# Substitutions in a minibinder against an Acinetobacter type 1 fimbrial protein

Target, type 1 fimbrial protein from Acinetobacter: MNKLTLPTFSTLLLTLVCTNVFAVDGTITVNGVITDQTCTLQGLEGTVGMKDITVTLPTVSKSKFNTVGVNLVMELRNADGIGFCDAATSYAFRGIHLSAVSPTDLDADDKTLLVNKSADVSIKNPIFIRMYTRFNKRVDFSAPWETQEKTTIFRDGVRTIFAYGVGYVAKNWIVDAQNVQAVVNYTMHYN

Starting binder: MKYEKAFILLYKEDGEYIIEIIFFDEDGNSLPFNKTFKSYDYFKLVKRMYKYVYRNVKKFKIFRN

Here is the predicted structure of the unmutated complex.
């Protein structure tokens, strides 16, 4: 009794199947985004500039010092700033990474504090600057993008905005008269 | 006295709805305080927000997460 090599098995299977219509086994969905990575930031309300944004804090007397700051509200614009950022790039946008210009622009012990680089800074009692996301969460300027506190992104149709708090800080609540200036770099992050 | 303008930020975190209001004066300067409302009840939160905003703000715009 030798091996059976004939394809007799096919005849038995076909008697129950009248038609052989290709059913799909499933689908492959391909999604993608083509973006304009040249969108820019523009400061809104009480700020000056496009790309390079300047925020002016209220002048306060040292006798009435408080941690009151301002809201830095920023909007995504197109490359020339005349229109809004395109929808695809706007929806890919995840926020900004904030970083020091140099290591000396951060306090040696507290990386949430920007050093006052004004020429008349008080050596004994310098004022610092902090930035805050939502609910007074402090930005650590030494943190990489993945772990840095991220602000919430808001949209209204074609507009995309986000906000940071910006405020003075006095260690031990000791204040001397001084001008205050601090600079921070930002990098835009997308999916 | 009414504020000139407000941006109303509406979002949700851990199942709780949050409204944060940023105020601006007539010159466009951001004011030094925010108003925040939170609730797990969306309709109650929105009603509180509109009652407050209509009493205190001339113009506003709502932005959503």
């Amino acid at each position: 009794m030798n091996k059976l090599t004939l394809p007799t098995f096919s005849t038995l299977l076909l008697t129950l199947v009248c038609t052989n219509v290709f059913a799909v086994d499933g689908t492959i969905t391909v999604n993608g985004v083509i973006t304009d990575q040249t969108c820019t930031l523009q400061g809104l309300e009480g700020t000056v500039g496009m790309k390079d944004i300047t925020v002016t804090l209220p002048t306060v007397s040292k006798s009435k010092f408080n941690t009151v700051g301002v809201n830095l509200v920023m909007e995504l614009r197109n490359a020339d700033g005349i229109g809004f950022c395109d929808a695809a790039t706007s929806y890919a946008f995840r926020g900004i990474h904030l970083s020091a210009v140099s290591p000396t622009d951060l306090d040696a012990d507290d990386k949430t504090l920007l050093v006052n680089k004004s020429a008349d800074v008080s050596i004994k009692n310098p004022i610092f600057i902090r930035m805050y996301t939502r609910f007074n969460k402090r930005v650590d300027f030494s943190a990489p993008w993945e772990t840095q506190e991220k602000t919430t992104i808001f949209r209204d149709g074609v507009r995309t905005i986000f906000a940071y708090g910006v405020g003075y800080v006095a260690k031990n609540w000791i204040v001397d008269a001084q001008n205050v200036q601090a600079v921070v770099n930002y990098t835009m992050h997308y999916n | 006295m009414k504020y000139e303008k407000a941006f109303i930020l509406l979002y949700k975190e851990d199942g709780e709805y949050i409204i944060e209001i940023i105020f601006f004066d007539e010159d466009g300067n951001s004011l030094p305080f925010n108003k925040t409302f939170k609730s797990y009840d969306y309709f109650k939160l929105v009603k509180r927000m509109y009652k407050y905003v209509y009493r205190n703000v001339k113009k506003f715009k709502i932005f959503r997460n």

Every structure and binding outcome described here is computed rather than measured.

## L9E

Versus the starting design, which serves as the first reference, L9E is predicted to bind far worse. L9, in the binder's first strand, rests against target F154, whereas the mutant has no reliable placement on the target. Burying a carboxylate beside an aromatic ring probably costs hydration with little in return.

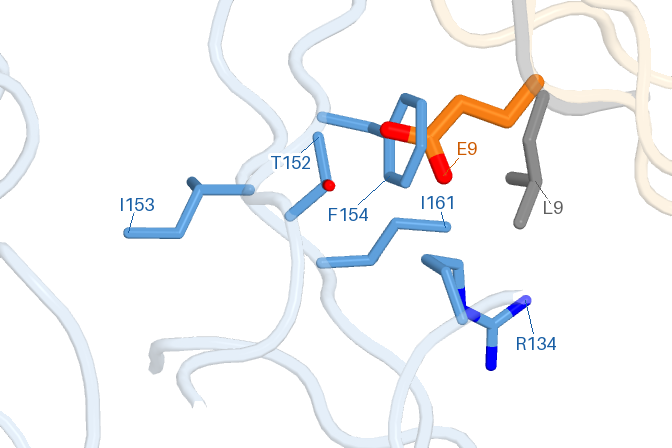
L9E overlaid on the reference pose near target F154 and I161, with the old side chain gray, the new one orange and target residues blue. The close-ups each come from a single predicted structure, whose polar contacts are dashed; the text follows the consensus of the predictions, so the two can differ.

## P32Q/F63Q

For P32Q/F63Q, the predicted call is far worse. In the reference, binder loop residue P32 meets target V68, and F63 in the fourth strand lies against target F154, D156, R159 and I161. The mutant finds no dependable docking position. Glutamine lacks both proline's rigidity and phenylalanine's nonpolar face, and either loss could matter.

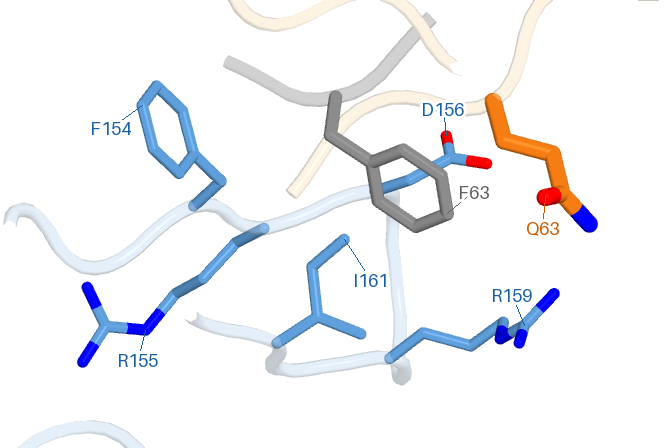
F63Q overlaid on the reference pose, with target F154, D156, R159 and I161.

## E13H

Once E13H is introduced, the computed interaction strengthens. Glutamate in this first-strand position only grazes target F135, while histidine settles against it. A flat, largely neutral ring plausibly suits an aromatic neighbor better than a carboxylate does. This mutant becomes the reference.

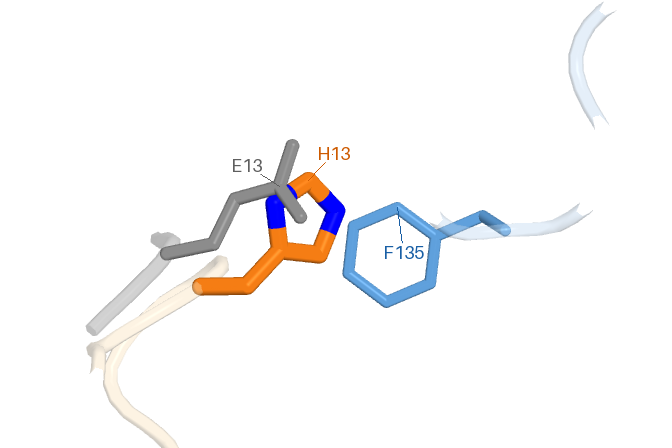
E13H beside target F135.

## Y11F

Versus the reference, Y11F is expected to bind about equally well. Both rings contact target R134, F135 and F154 from the first strand, so the hydroxyl appears dispensable. The reference keeps Y11.

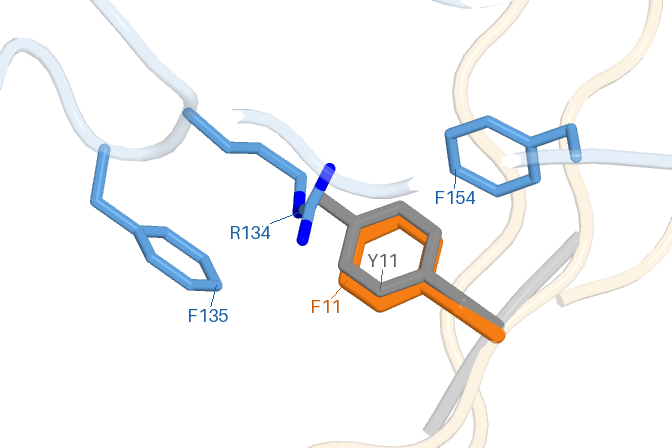
Y11F with target R134, F135 and F154.

## F24Y/K61R

The prediction for F24Y/K61R is better binding. In the second strand, Y24 lies against target E45 as phenylalanine did. In the fourth, R61 preserves lysine's salt bridge to target D156 and adds contact with target R159, despite their like charges. Binder S30 also gains contact with target V70. The credit cannot be divided, and both substitutions enter the reference.

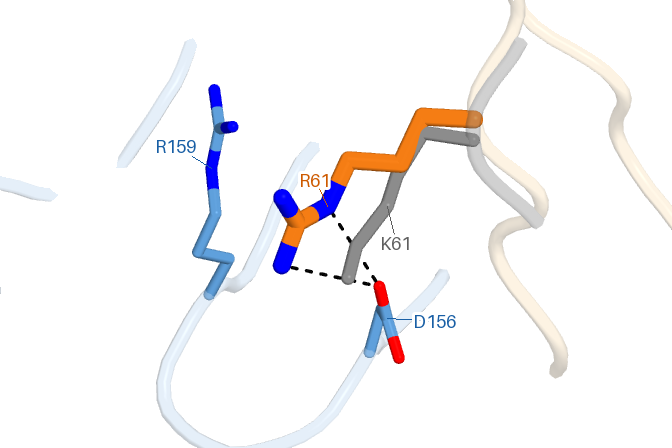
K61R with target D156 and R159.

## R61H

With R61H in place, the modelled interaction is essentially unaltered. Histidine gives up the salt bridge to target D156 and only brushes target R159, and binder S30 leaves target V70. Either the bridge contributes little, or relief from repulsion by R159 offsets its loss. R61 is retained.

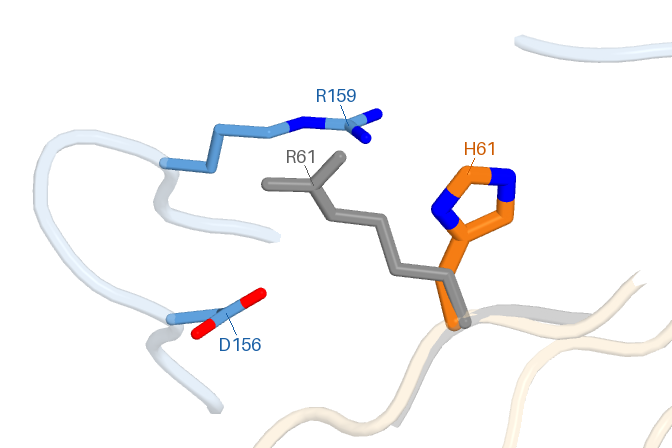
R61H with target D156 and R159.

## N34H/R64L

Relative to the reference, N34H/R64L is predicted to bind far worse. Binder loop residue N34 hydrogen-bonds to target N71, which histidine scarcely reaches. L64 preserves the fourth strand's backbone hydrogen bond with target R155, and binder P32 gains contact with target V68. The missing N71 bond is a plausible cause, although a cost from leucine cannot be excluded.

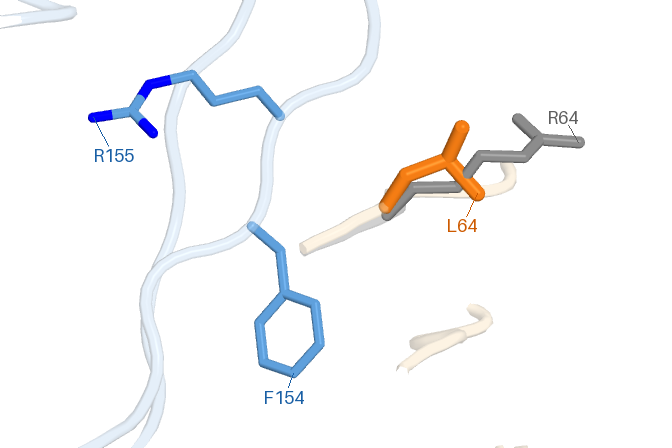
R64L near target F154 and R155.

## R64K

For R64K, the computed call is no real difference. The bond to target R155 persists, as expected for one made by main-chain atoms, and binder P32 again meets target V68. Lysine also conserves the charge, so this mutant does not settle whether leucine is tolerated. R64 stays.

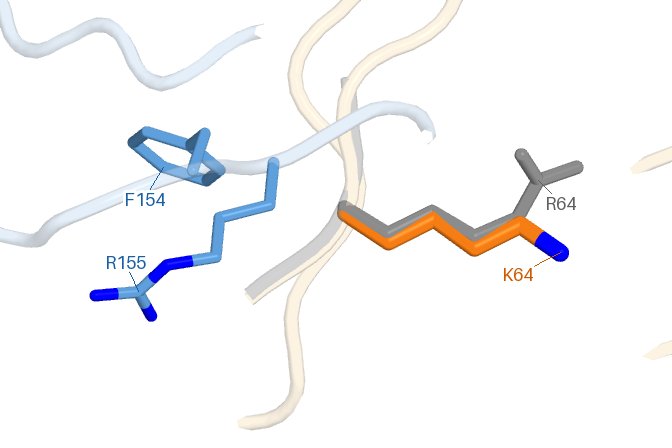
R64K near target F154 and R155.

## L9V/L31R

Once L9V/L31R is introduced, the predicted interaction weakens sharply. V9 still reaches target F154. Binder loop residue L31 skims target G69 and N71, and arginine skims only N71. Binder P32 and F33 gain contact with target V68, but binder F7 loses target V73 and S30 loses target V70. A shorter side chain at 9 or a new charge at 31 may unsettle the fit.

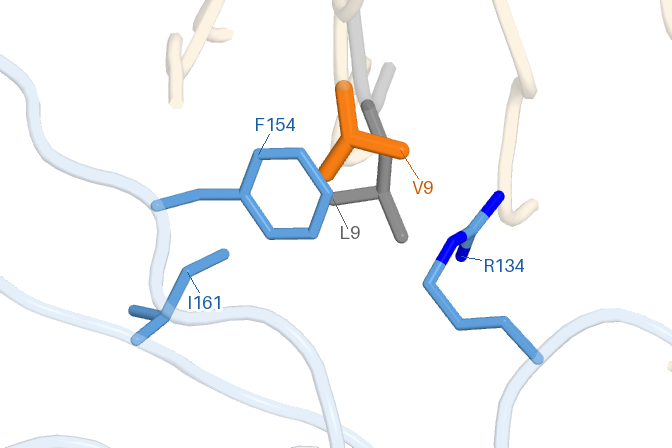
L9V with target R134, F154 and I161.

## L10A/F63Q

Against the reference, L10A/F63Q is expected to bind far worse, and no trustworthy complex emerges. Binder L10 has only marginal contact with target F154, whereas F63 spans target F154, R155, D156, R159 and I161. A second large loss involving F63Q casts suspicion on removing the ring, though shortening L10 could also disturb the binder's own fold.

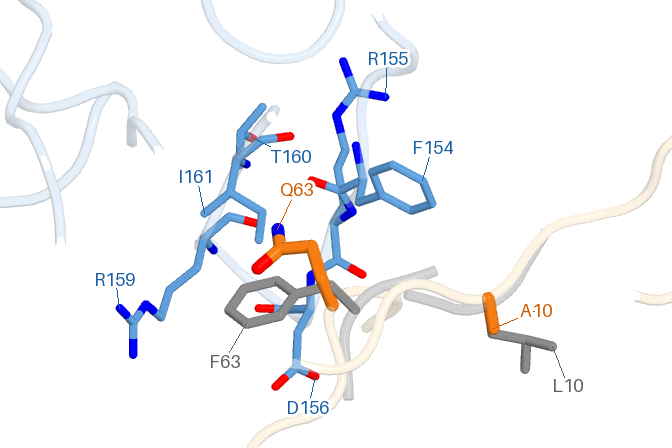
F63Q and L10A overlaid on the reference pose, with target F154, R155, D156, R159 and I161.

## R61S/F63E

The predicted verdict on R61S/F63E is far worse, again without a credible binding mode. Serine is too short for R61's salt bridge, and glutamate would put a negative charge against the target's nonpolar F154 and I161 and acidic D156. Since R61H sheds the bridge at little computed cost, F63E is the likelier cause.

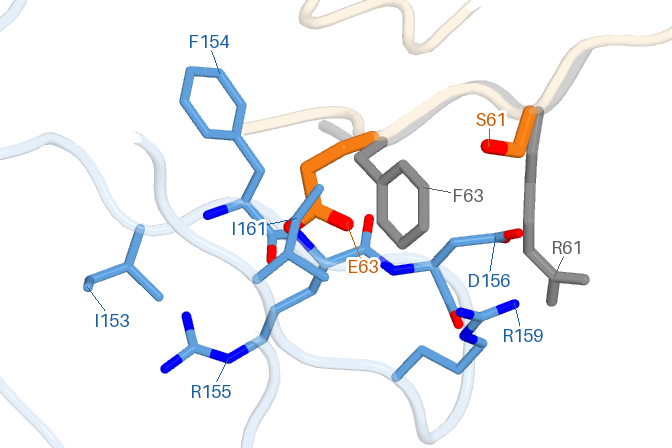
F63E and R61S overlaid on the reference pose, with target F154, D156, R159 and I161.

## F7Y/F33P

With F7Y/F33P, the modelled interaction strengthens. Y7 keeps the first strand's contacts with target L44, E45 and V73 and adds a hydrogen bond to E45, a natural partner for a hydroxyl. Neither residue at binder position 33 touches the target consistently, but proline may stiffen the loop, where S30 gains a hydrogen bond to target N71. Either could help, and both join the reference.

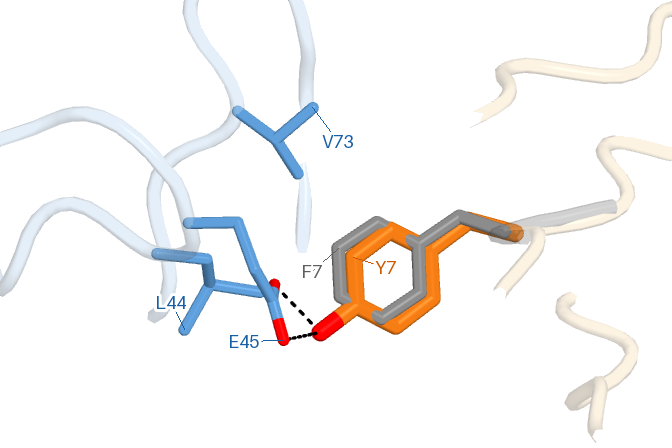
F7Y with target L44, E45 and V73.

## Y11M/H13E

Versus the reference, Y11M/H13E is predicted to bind worse. Methionine retains target R134 and F154 but loses F135, which E13 only grazes. The binder's loop contacts also rearrange: G28 loses its backbone bond to target G46, S30 changes its bonding to target N71, and P32 replaces S30 against target V70. Removing both rings from F135 is a reasonable explanation, consistent with the earlier gain from E13H.

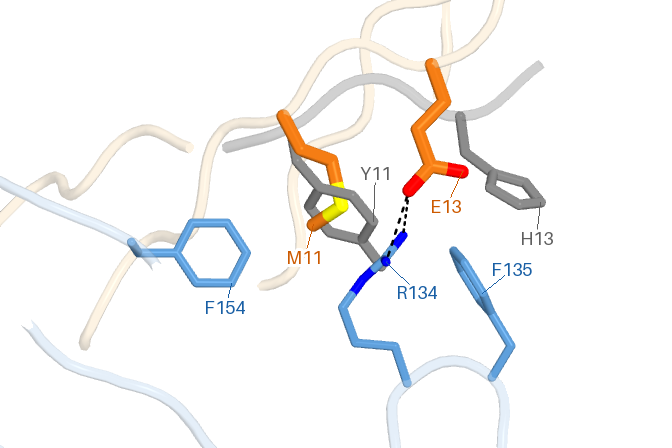
Y11M and H13E with target R134, F135 and F154.

## N65S

For N65S, the prediction is little change. The binder's terminal asparagine contacts target T152 and F154 and hydrogen-bonds to the backbone of target I153. Serine keeps only the F154 contact, suggesting that the others add little. N65 remains.

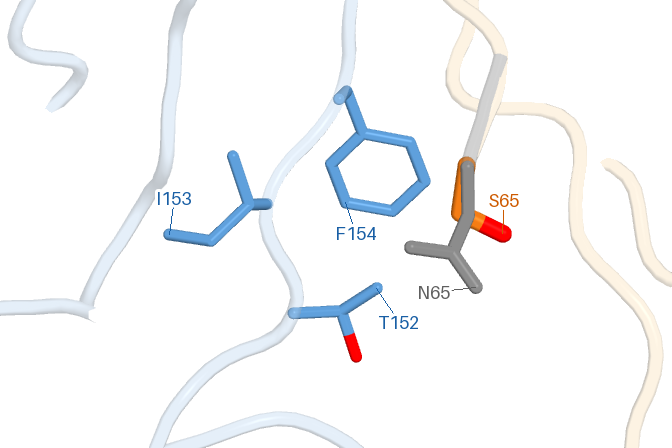
N65S with target T152, I153 and F154.

## G28H/N65F

Once G28H/N65F is introduced, the computed interaction weakens greatly. H28 keeps the binder loop's backbone bond with target G46 and adds contact with target E45. F65 retains only target F154, just as the tolerated serine does, so the contacts do not explain the decline. The loop may need glycine's conformational freedom, or the terminus may accommodate bulk poorly.

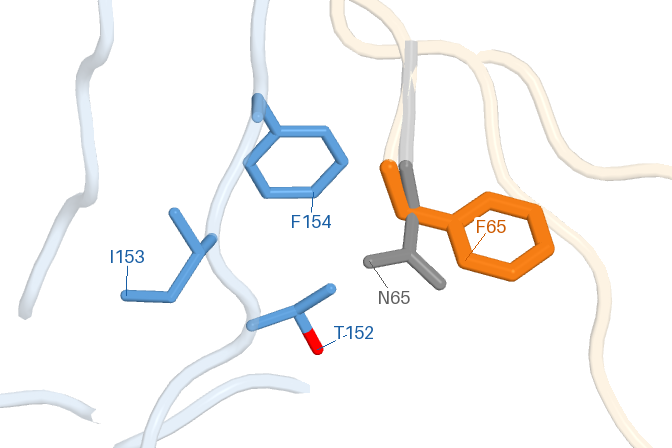
N65F with target T152, I153 and F154.

## H13D/Y24F

Compared with the reference, H13D/Y24F is expected to bind worse. Aspartate hardly reaches target F135, while F24 keeps target E45 and adds V73. Binder S30 again alters its bonding to target N71 and yields target V70 to P32. The result fits a preference for histidine over acids at 13, but the missing hydroxyl at 24 may also count.

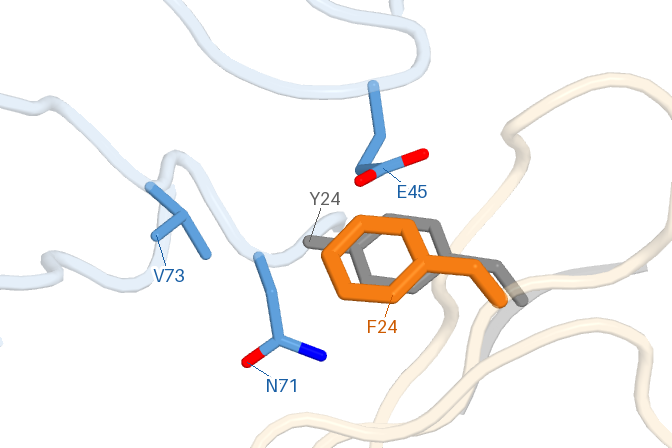
Y24F with target E45, N71 and V73.

## K5E

The predicted call for K5E is worse. K5, in the first strand, lies along target E45 and forms a salt bridge with it. Glutamate replaces that attraction with neighboring negative charges, the probable cause of the decline. Binder S30 also loses target V70. The reference keeps K5.

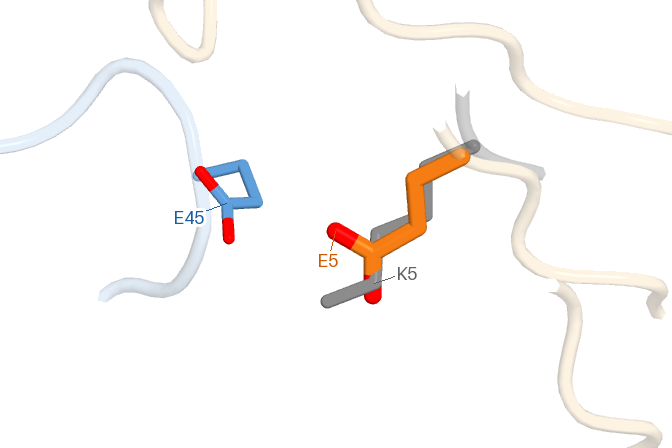
K5E beside target E45.

## The resulting design

The best design is the F7Y/F33P mutant, which also carries E13H, F24Y and K61R. It docks confidently in the model and is predicted to bind far better than the start.

Final binder: MKYEKAYILLYKHDGEYIIEIIFYDEDGNSLPPNKTFKSYDYFKLVKRMYKYVYRNVKKFRIFRN

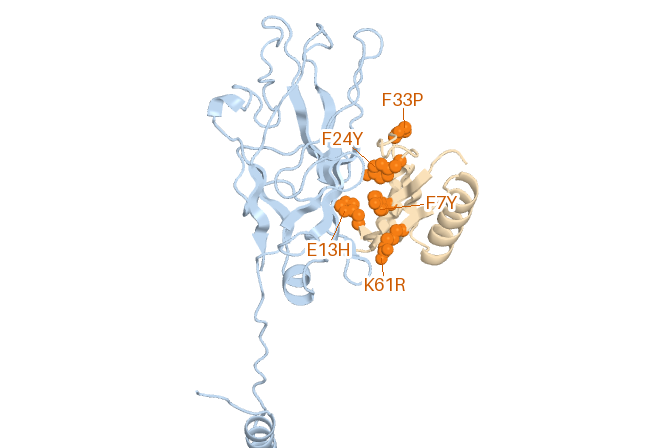
The final complex, with the target pale blue, the binder pale orange and side chains that differ from the start as orange spheres.

## What the target wants from a binder

The predictions favor nonpolar and aromatic cover for target F135, F154 and I161. That means leucine at binder position 9, tyrosine or phenylalanine at 11, histidine at 13 and phenylalanine at 63. Acids at 9 and 13 are disfavored. Every mutant with a polar replacement for F63 fares far worse, although each carries a second substitution.

Around target E45, the predictions favor lysine at binder position 5 and disfavor glutamate. The preferred designs also have tyrosines at 7 and 24, the former hydrogen-bonding to E45, though neither substitution is tested alone.

The binder's loop follows target G46, V68, V70 and N71 through G28, S30, P32 and N34. These residues, along with L31 and P33, are best kept, on evidence from paired substitutions only. There is more latitude near the C-terminus, where histidine at 61, lysine at 64 and serine at 65 each leave predicted binding about the same.